The target is a TPM domain-containing protein from Gammaproteobacteria.

Target sequence: GEQQPGALEAKSGAQLAVLLVPTTGDDSIEEYAVRTFEKWKLGQKKVDDGVLLLVAKNDRTLRIEVGYGLEEAITDVQAGRIISEQITPQFRQGYFYGGIQAGVDSLVQLIDAEKNPD

Starting nanobody, residues numbered sequentially along the chain: QVQLQESGGGLVQAGGSLRLSCAASGSTLENYNVGWYRQAPGKLRELVAAIYVIAPDEYADSVKGRFTISRDNAKNTVYLQMNSLKAEDTAVYYCNARDAVRGNGENYWGQGTQVTVSS

Predicted structure:
Amino acid sequence: GEQQPGALEAKSGAQLAVLLVPTTGDDSIEEYAVRTFEKWKLGQKKVDDGVLLLVAKNDRTLRIEVGYGLEEAITDVQAGRIISEQITPQFRQGYFYGGIQAGVDSLVQLIDAEKNPD
Amino acid sequence: QVQLQESGGGLVQAGGSLRLSCAASGSTLENYNVGWYRQAPGKLRELVAAIYVIAPDEYADSVKGRFTISRDNAKNTVYLQMNSLKAEDTAVYYCNARDAVRGNGENYWGQGTQVTVSS
């Protein structure tokens, strides 16, 4: 069965979601993220500009799922840097909430930069 | 695909130290959860220490305070520093890497390195 132990919703245009689960069960975190992305209808249909930060705490896995409309703004390299520079240092010290917040803040900055370029 | 090569095992006197290395090729270990496991004859393979991407390091109770796991991304290598070795630490030590970030579920093992602690 599907687990929805709780979700935090960011305020950046309702296009960023955070989902914390204990485990993804029989699904890979990629499969779980895709299903959640579709179920929650993240992003606008024609623009596909949603982002999901999914953490499976007991599995010790994490995924940033980026909708097609944002893949140029949030590249694999940038997502990786957010994880390694912002999320991982906090998580490795046991500061779970701090890591989530740092990741969310970083993603919001990239989303805002894409929508409001100077 | 990742290939893992352990090294640094050998014969050491009780109370001595060894440093095991797990060097990777084919992909960077930066986004992998990496663990050292050991298996003594007639026993099940057990986790000794793990360095995680998104959690604090983990140690078996039997090695806490004596063993330290660390990561050097520039050398694409994870180390297990083993101090104050005891006869009970004698085993084949295996390195394991599991994807933590991309979500593809890949799981890799090295071939193992023998550690023998003499009294």

No laboratory measurement stands behind what follows; the structures and the outcomes alike are computed predictions.

Problem: The first variant makes two replacements in CDR2 of the starting nanobody, I51P and V53S. In the parent sequence, I51 rests against the target's R92, and the backbone of V53 hydrogen-bonds to the target's T88. Does the pair help?

Solution: The pair is strongly disfavored by the calculation, and the parent sequence stays as it is. The model settles on no dependable placement, so there are no new contacts to read. Both replacements remove greasy side-chain surface, and proline also stiffens the backbone, which may disturb the loop. The two changes cannot be judged separately.

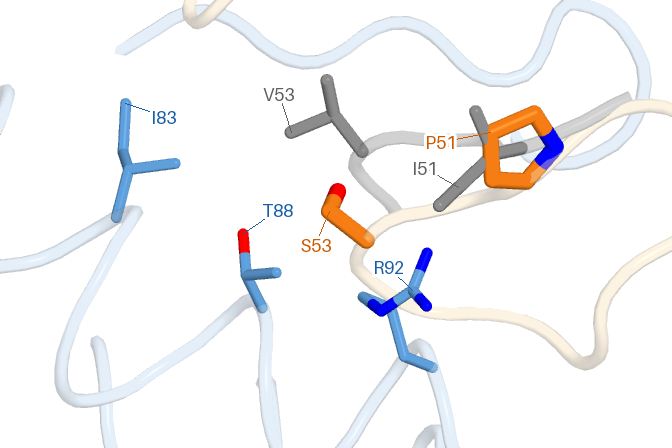
Close-up of I51P and V53S laid onto the earlier design's pose, near the target's I83, T88 and R92, with old side chains gray, new ones orange and target residues blue. Only one of the repeated predictions is pictured each time, with dashes for its possible hydrogen bonds; some don't hold up in repeat predictions, and the text doesn't count them.

Problem: P56N in CDR2 is combined with G103H in CDR3. P56 packs against the target's R92 and G94, while G103 only grazes the target's S28, I29 and E30. What happens when both become larger and polar?

Solution: Predicted affinity decreases sharply, and the parent sequence is kept. Once more no trustworthy pose emerges, so the contacts cannot say which replacement does the harm. One possibility is that histidine is too bulky where glycine, with no side chain, had passed close to the target.

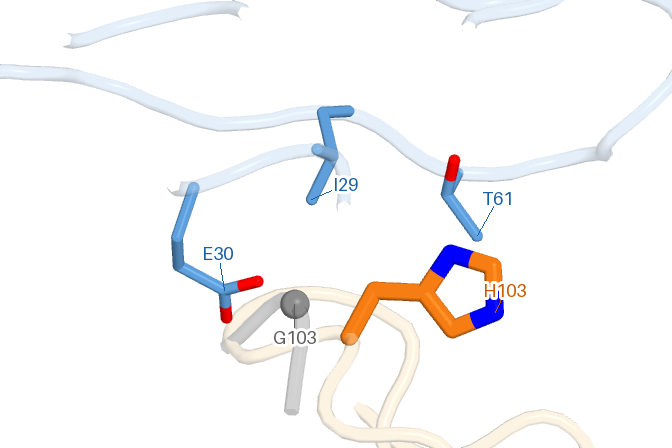
Close-up of G103H near the target's I29, E30 and T61.

Problem: Y52T shortens a CDR2 side chain. Y52 packs on the target's R60, and its backbone hydrogen-bonds to the target's R92. Can threonine, much smaller and not aromatic, take over?

Solution: The modelled interface improves, and Y52T enters the parent sequence. T52 still packs on R60, though the backbone bond to R92 is gone. In CDR1, the binder's E30 now packs on and hydrogen-bonds to the target's S84, and the side chain of N31 bonds to the backbone of G80. Against that, I54 loses its packing on T61, and the backbone of R102 loses its bond to R63. The smaller side chain may simply crowd R60 less, but the contacts do not prove it.

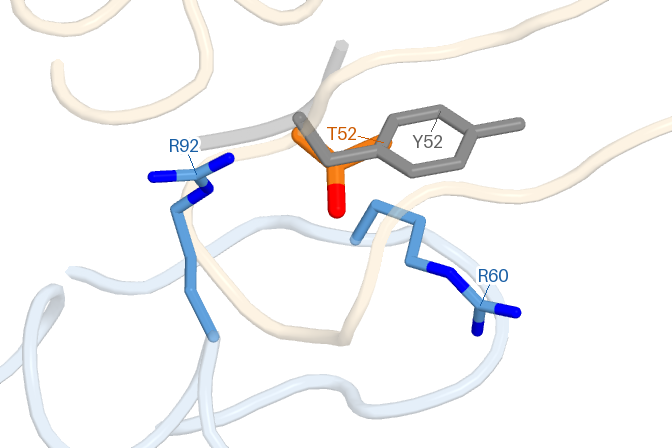
Close-up of Y52T near the target's R60 and R92.

Problem: The next variant joins A55S in CDR2 to G105T near the end of CDR3. A55 packs on the target's R60; G105 has no steady contact with the target. Is there anything to gain?

Solution: There is: the pair is favored by the calculation, and both replacements are carried forward. The direct contacts do not explain it. S55 touches R60, F91 and R92 only lightly, and T105 still reaches nothing steadily. Elsewhere, V101 now packs on the target's L62, while I51 loses its packing on R92. The credit belongs to the pair, with no way to divide it.

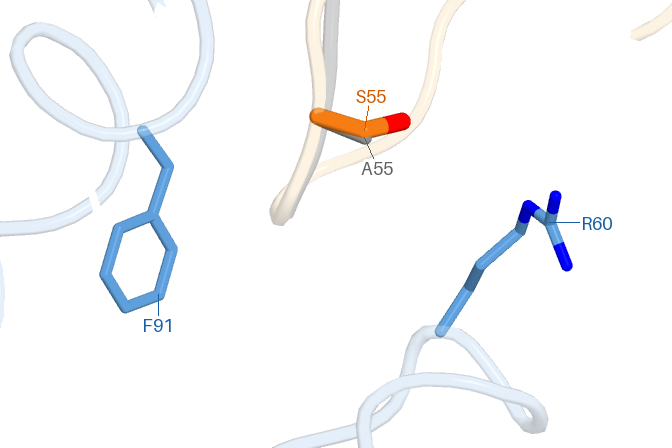
Close-up of A55S near the target's R60 and F91.

Problem: I51W puts a large aromatic side chain in CDR2. In the current parent sequence, I51 has no steady contact with the target. Does tryptophan find a use for its size?

Solution: Predicted affinity increases markedly, and I51W joins the parent sequence. W51 packs on the target's R92. The backbone of T52 also hydrogen-bonds to R92, and N31 packs on the target's I83. A likely reason is that a broad aromatic face suits the long, positively charged arginine, which the smaller isoleucine was not holding.

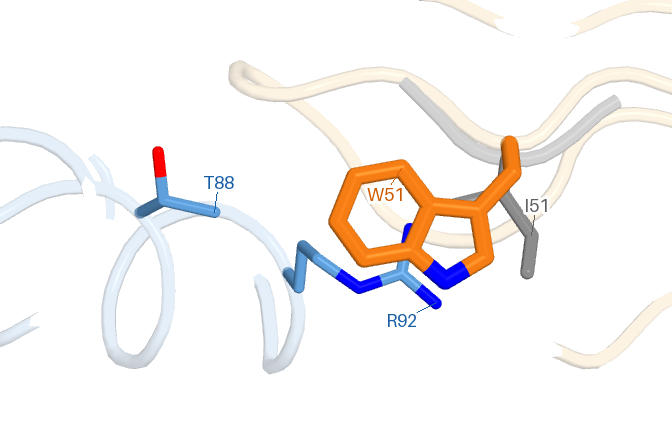
Close-up of I51W near the target's T88 and R92.

Problem: P56Y offers the same region another aromatic ring. P56, in CDR2, packs on the target's R92 and G94. Does a second aromatic residue near R92 repeat the effect?

Solution: The calculation is indifferent: predicted affinity is about unchanged, and P56 is retained. Y56 makes only light contact with F91, R92 and G94, although I54 gains packing on the target's V55. With W51 already against R92, a further ring may have little left to add.

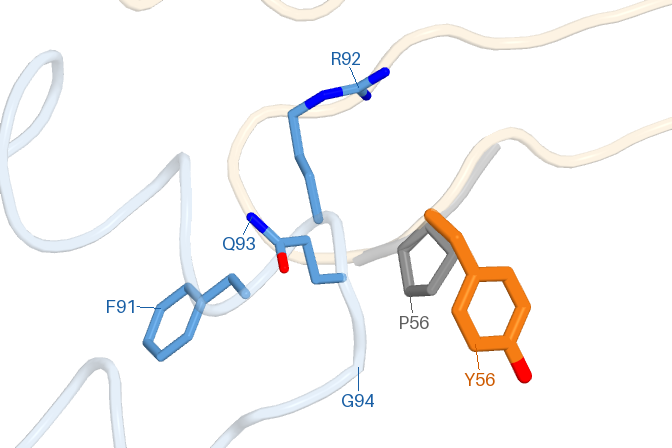
Close-up of P56Y near the target's F91, R92, Q93 and G94.

Problem: A100M lengthens a small CDR3 residue. A100 pairs with the target's L62 through a hydrogen bond between the two backbones. Will a flexible, greasy side chain add to that pairing?

Solution: The modelled interface deteriorates badly, so A100 stays. M100 packs on the target's T61, and its backbone now bonds to T61 rather than L62. N31 and V101 both lose their packing on I83, and the backbone of V101 loses its bond to R63. The larger side chain probably does not fit without displacing the backbone pairing.

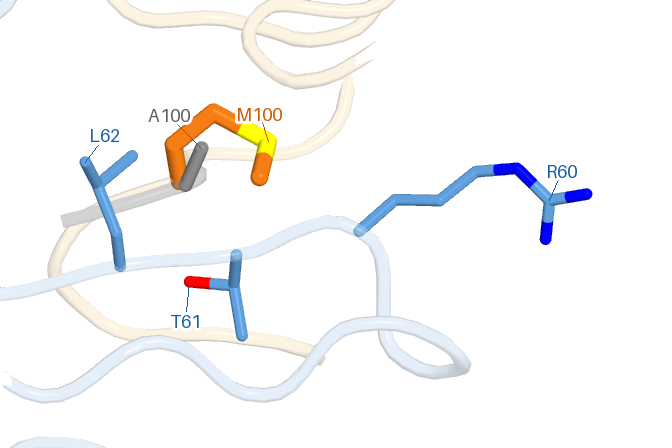
Close-up of A100M near the target's R60, T61 and L62.

Problem: V53I in CDR2 comes together with G103I in CDR3. V53 packs on the target's L62, and its backbone bonds to T88; G103 still just brushes S28, I29 and E30. Both replacements add greasy bulk. Is more better?

Solution: No; the variant is strongly disfavored by the calculation and is set aside. Yet I53 keeps the old contacts and adds packing on T88, and I103 packs on the target's E30. The contact list therefore does not explain the loss. A greasy side chain against a charged glutamate is a poor match, which may contribute, but the two replacements are not separated.

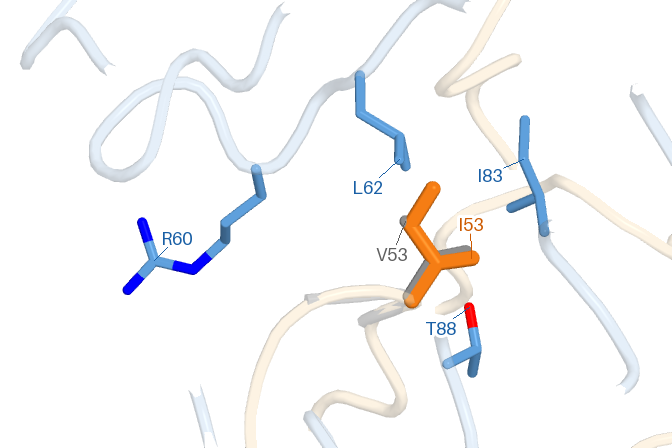
Close-up of V53I near the target's R60, L62, I83 and T88.

Problem: V53Q and I54T are neighbors in CDR2. V53 packs on the target's L62 and bonds through its backbone to T88; I54 packs on K57, R60 and F91. Can more polar side chains hold this ground?

Solution: Predicted affinity falls steeply, and the parent sequence is unchanged. Q53 keeps the backbone bond to T88 and adds another hydrogen bond to it, but loses the packing on L62. T54 packs on R60, T61 and F91, no longer on K57, and N31 loses I83. The pair probably gives up too much greasy surface for the polar contact to repay, though the share of each is unknown.

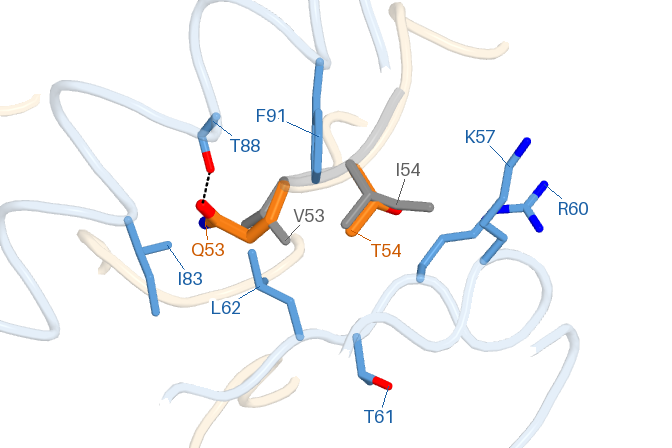
Close-up of V53Q and I54T near the target's K57, R60, T61, L62, I83, T88 and F91.

Problem: N33D, in CDR1, swaps a neutral amide for a negative charge of nearly the same size. The side chain of N33 hydrogen-bonds to the backbone of the target's R60. Does the charge help beside an arginine?

Solution: It is disfavored by the calculation, by a plain margin, and N33 remains. D33 only skims R60, and the original bond is lost. Two new bonds from the side chain of the binder's R98, to the backbones of D59 and R60, do not make up for it, nor does new packing of I54 on L62. The position seems to value the neutral amide over the charge.

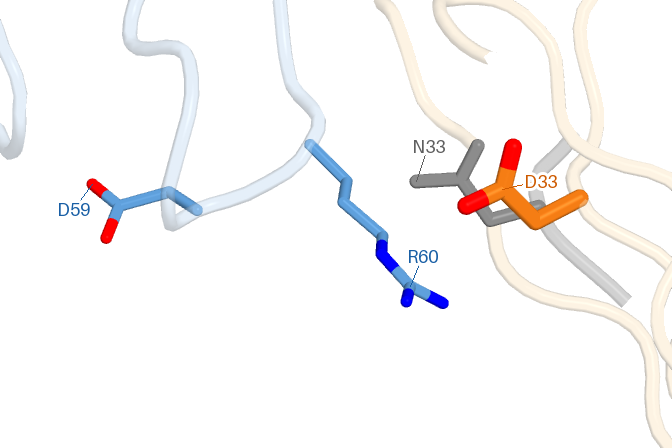
Close-up of N33D near the target's D59 and R60.

Problem: V101E places a charge in CDR3. V101 packs on the target's L62 and I83, and its backbone bonds to R63. How costly is it to lose the greasy side chain?

Solution: Hardly at all: predicted affinity holds about level, and the parent sequence keeps V101. E101 retains the backbone bond to R63 and the packing on I83, losing only L62. Next to it, the binder's R102 forms a salt bridge with the target's E30. That gain may offset the lost packing.

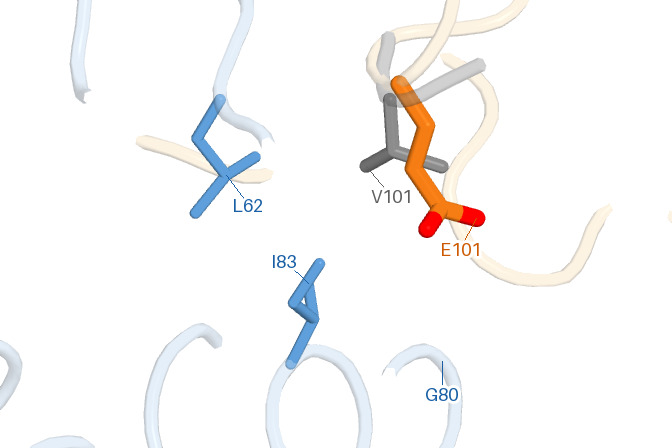
Close-up of V101E near the target's L62, G80 and I83.

Problem: A100H returns to the CDR3 alanine whose backbone pairs with that of the target's L62. Is a polar aromatic ring better tolerated than methionine was?

Solution: The modelled interface again deteriorates severely, and A100 is kept. H100 packs on T61 and L62, but the backbone pairing disappears. V53 gains packing on T88, while the binder's E30 loses its bond to S84, N31 its packing on I83, and I54 its packing on K57. As with methionine, side-chain contact appears a poor exchange for the pairing.

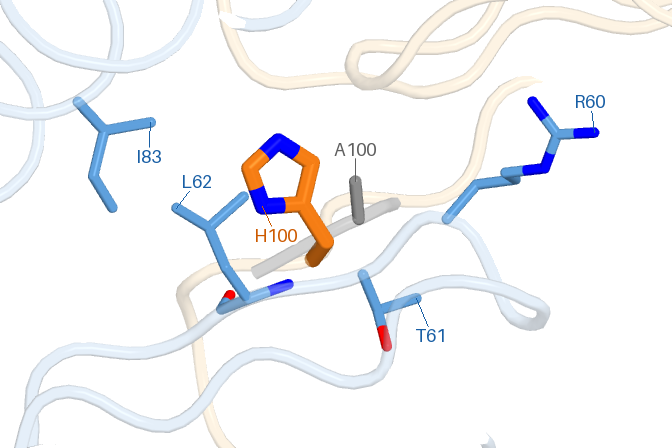
Close-up of A100H near the target's R60, T61, L62 and I83.

Problem: N31S shortens a CDR1 side chain that hydrogen-bonds to the backbone of the target's G80 and packs on I83. Serine is also polar; is that enough?

Solution: Not in this model: predicted affinity decreases, and N31 stays. S31 has no steady contact with the target. In CDR3, the backbone bond to R63 passes from V101 to R102. Serine is probably too short to reach what asparagine reaches.

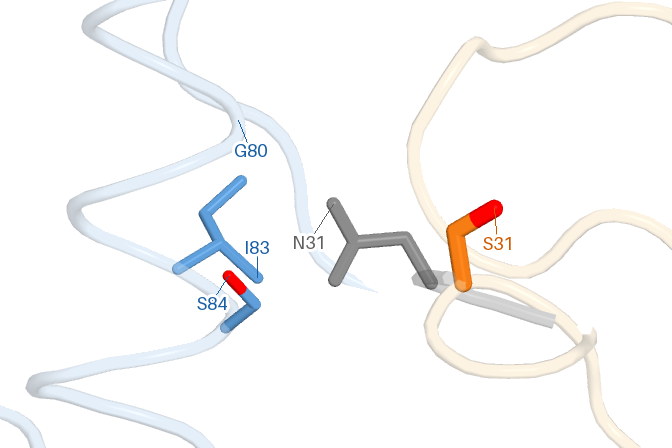
Close-up of N31S near the target's G80, I83 and S84.

Problem: V53L in CDR2 is paired with A100W in CDR3. V53 packs on L62 and bonds through its backbone to T88; A100 has its backbone pairing with L62. What do two larger greasy residues do?

Solution: The calculation strongly disfavors them, and neither is adopted. L53 still packs on L62 but loses the bond to T88. W100 touches L62 and R63 only lightly, without the pairing, and V101 loses its packing on I83. Bulk at position 100 is a plausible culprit, given the methionine and histidine results, but this variant alone cannot assign the blame.

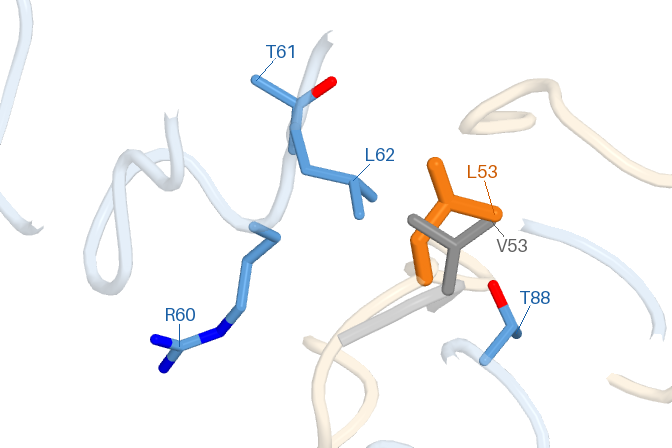
Close-up of V53L near the target's R60, T61, L62 and T88.

Problem: A100P keeps the side chain at position 100 fairly small but changes the backbone, since proline lacks the usual backbone N-H. A100 pairs with L62 through its backbone. Is modest size sufficient?

Solution: Predicted affinity drops heavily, and alanine is retained. P100 packs on T61, but the pairing with L62 is gone, as is the backbone bond from V101 to R63. A new backbone bond from S55 to R92 does not rescue the variant. The likely lesson is that the backbone pairing matters here, not size alone.

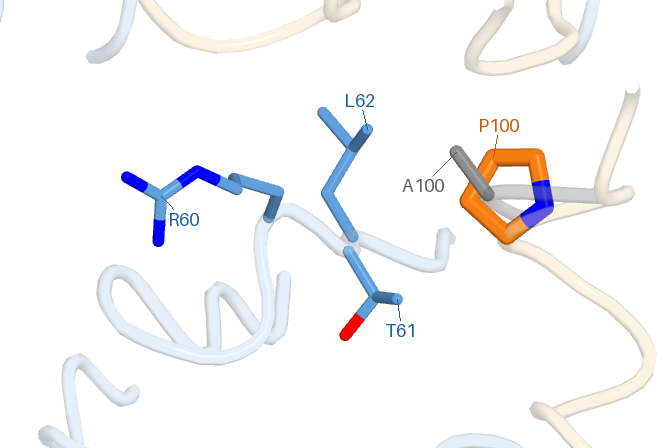
Close-up of A100P near the target's R60, T61 and L62.

Problem: N31D in CDR1 is joined to G103V in CDR3. The side chain of N31 bonds to the backbone of G80 and packs on I83; G103 lightly touches S28, I29 and E30. Can the interface absorb both?

Solution: It apparently cannot; the modelled interface deteriorates greatly, and the parent sequence stands. No reliable pose is found, so the cause stays open. A negative charge may suit position 31 less well than the amide, and valine adds bulk at the glycine, but the effects are not separated.

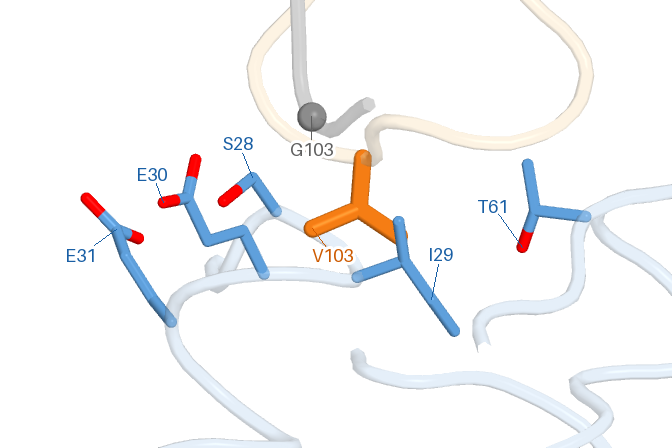
Close-up of G103V laid onto the earlier design's pose, near the target's S28, I29, E30, E31 and T61.

Problem: V101L makes a modest greasy enlargement in CDR3. V101 packs on L62 and I83, with its backbone bonded to R63. Does slightly more bulk tighten the fit?

Solution: Predicted affinity stays about the same, and V101 remains. L101 keeps every one of those contacts, and R102 gains packing on the target's E30. The two side chains are similar in character, so near-equivalence is unsurprising.

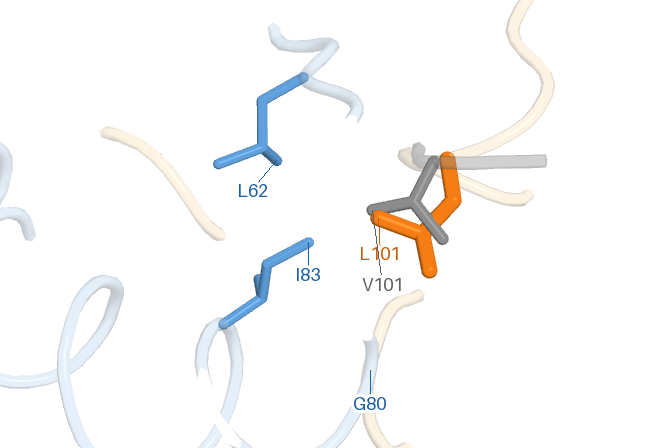
Close-up of V101L near the target's L62, G80 and I83.

Problem: I54D puts a negative charge in the middle of CDR2. I54 packs on the target's K57, R60 and F91. Two of those are positively charged; do they welcome aspartate?

Solution: The replacement is strongly disfavored by the calculation, and I54 is kept. The model offers no confident placement to inspect. Aspartate is smaller and charged, and probably cannot replace the greasy packing, notably on F91, whatever attraction K57 and R60 provide.

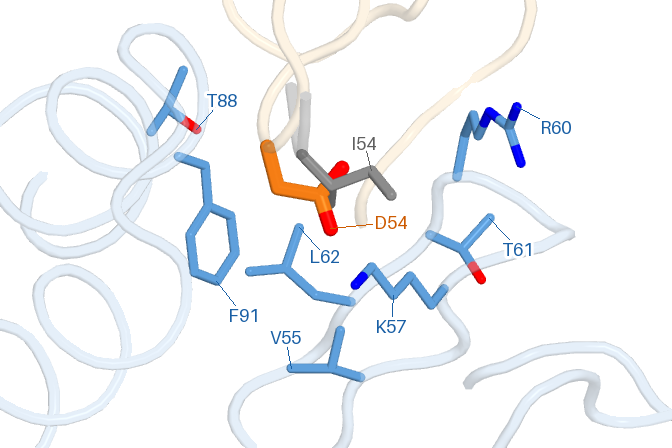
Close-up of I54D laid onto the earlier design's pose, near the target's V55, K57, R60, T61, L62, T88 and F91.

The best design overall carries I51W, Y52T, A55S and G105T, and its predicted affinity is far above that of the starting nanobody: QVQLQESGGGLVQAGGSLRLSCAASGSTLENYNVGWYRQAPGKLRELVAAWTVISPDEYADSVKGRFTISRDNAKNTVYLQMNSLKAEDTAVYYCNARDAVRGNTENYWGQGTQVTVSS

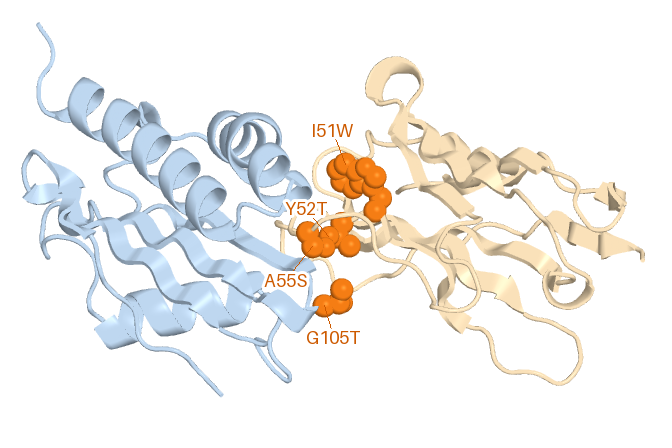
The whole final complex, with the target pale blue, the binder pale orange, and the side chains that differ from the start shown as orange spheres.

What does this target want from a binder? The predictions favor a broad aromatic residue at position 51, where tryptophan covers R92, and a small threonine at 52 beside R60. At 54 they favor a greasy side chain against K57, R60 and F91; aspartate fares very badly there, and threonine does too, though only alongside V53Q. Valine at 53 looks worth keeping, but every replacement there was tested with another, so its own weight is uncertain.

In CDR1, asparagine is preferred at 31 and 33, where its side chain bonds to the backbones of G80 and R60. Serine at 31 and aspartate at 33 are each predicted to be worse. In CDR3, alanine at 100 is the clearest requirement: methionine, histidine and proline each lose its backbone pairing with L62 and are heavily disfavored. Position 101 is forgiving, accepting valine, leucine or glutamate, all of which keep the backbone bond to R63. Position 56 accepts tyrosine about as well as proline.

Glycine at 103 is best left alone as a precaution, since histidine, isoleucine and valine all appear in strongly disfavored variants, though never by themselves. D57 and E58 form salt bridges with R92 and R60; they were not varied, but opposite charge makes them sensible to keep. Above all, the predictions advise against trading the backbone pairing at 100 or the greasy packing at 54 for extra bulk or charge.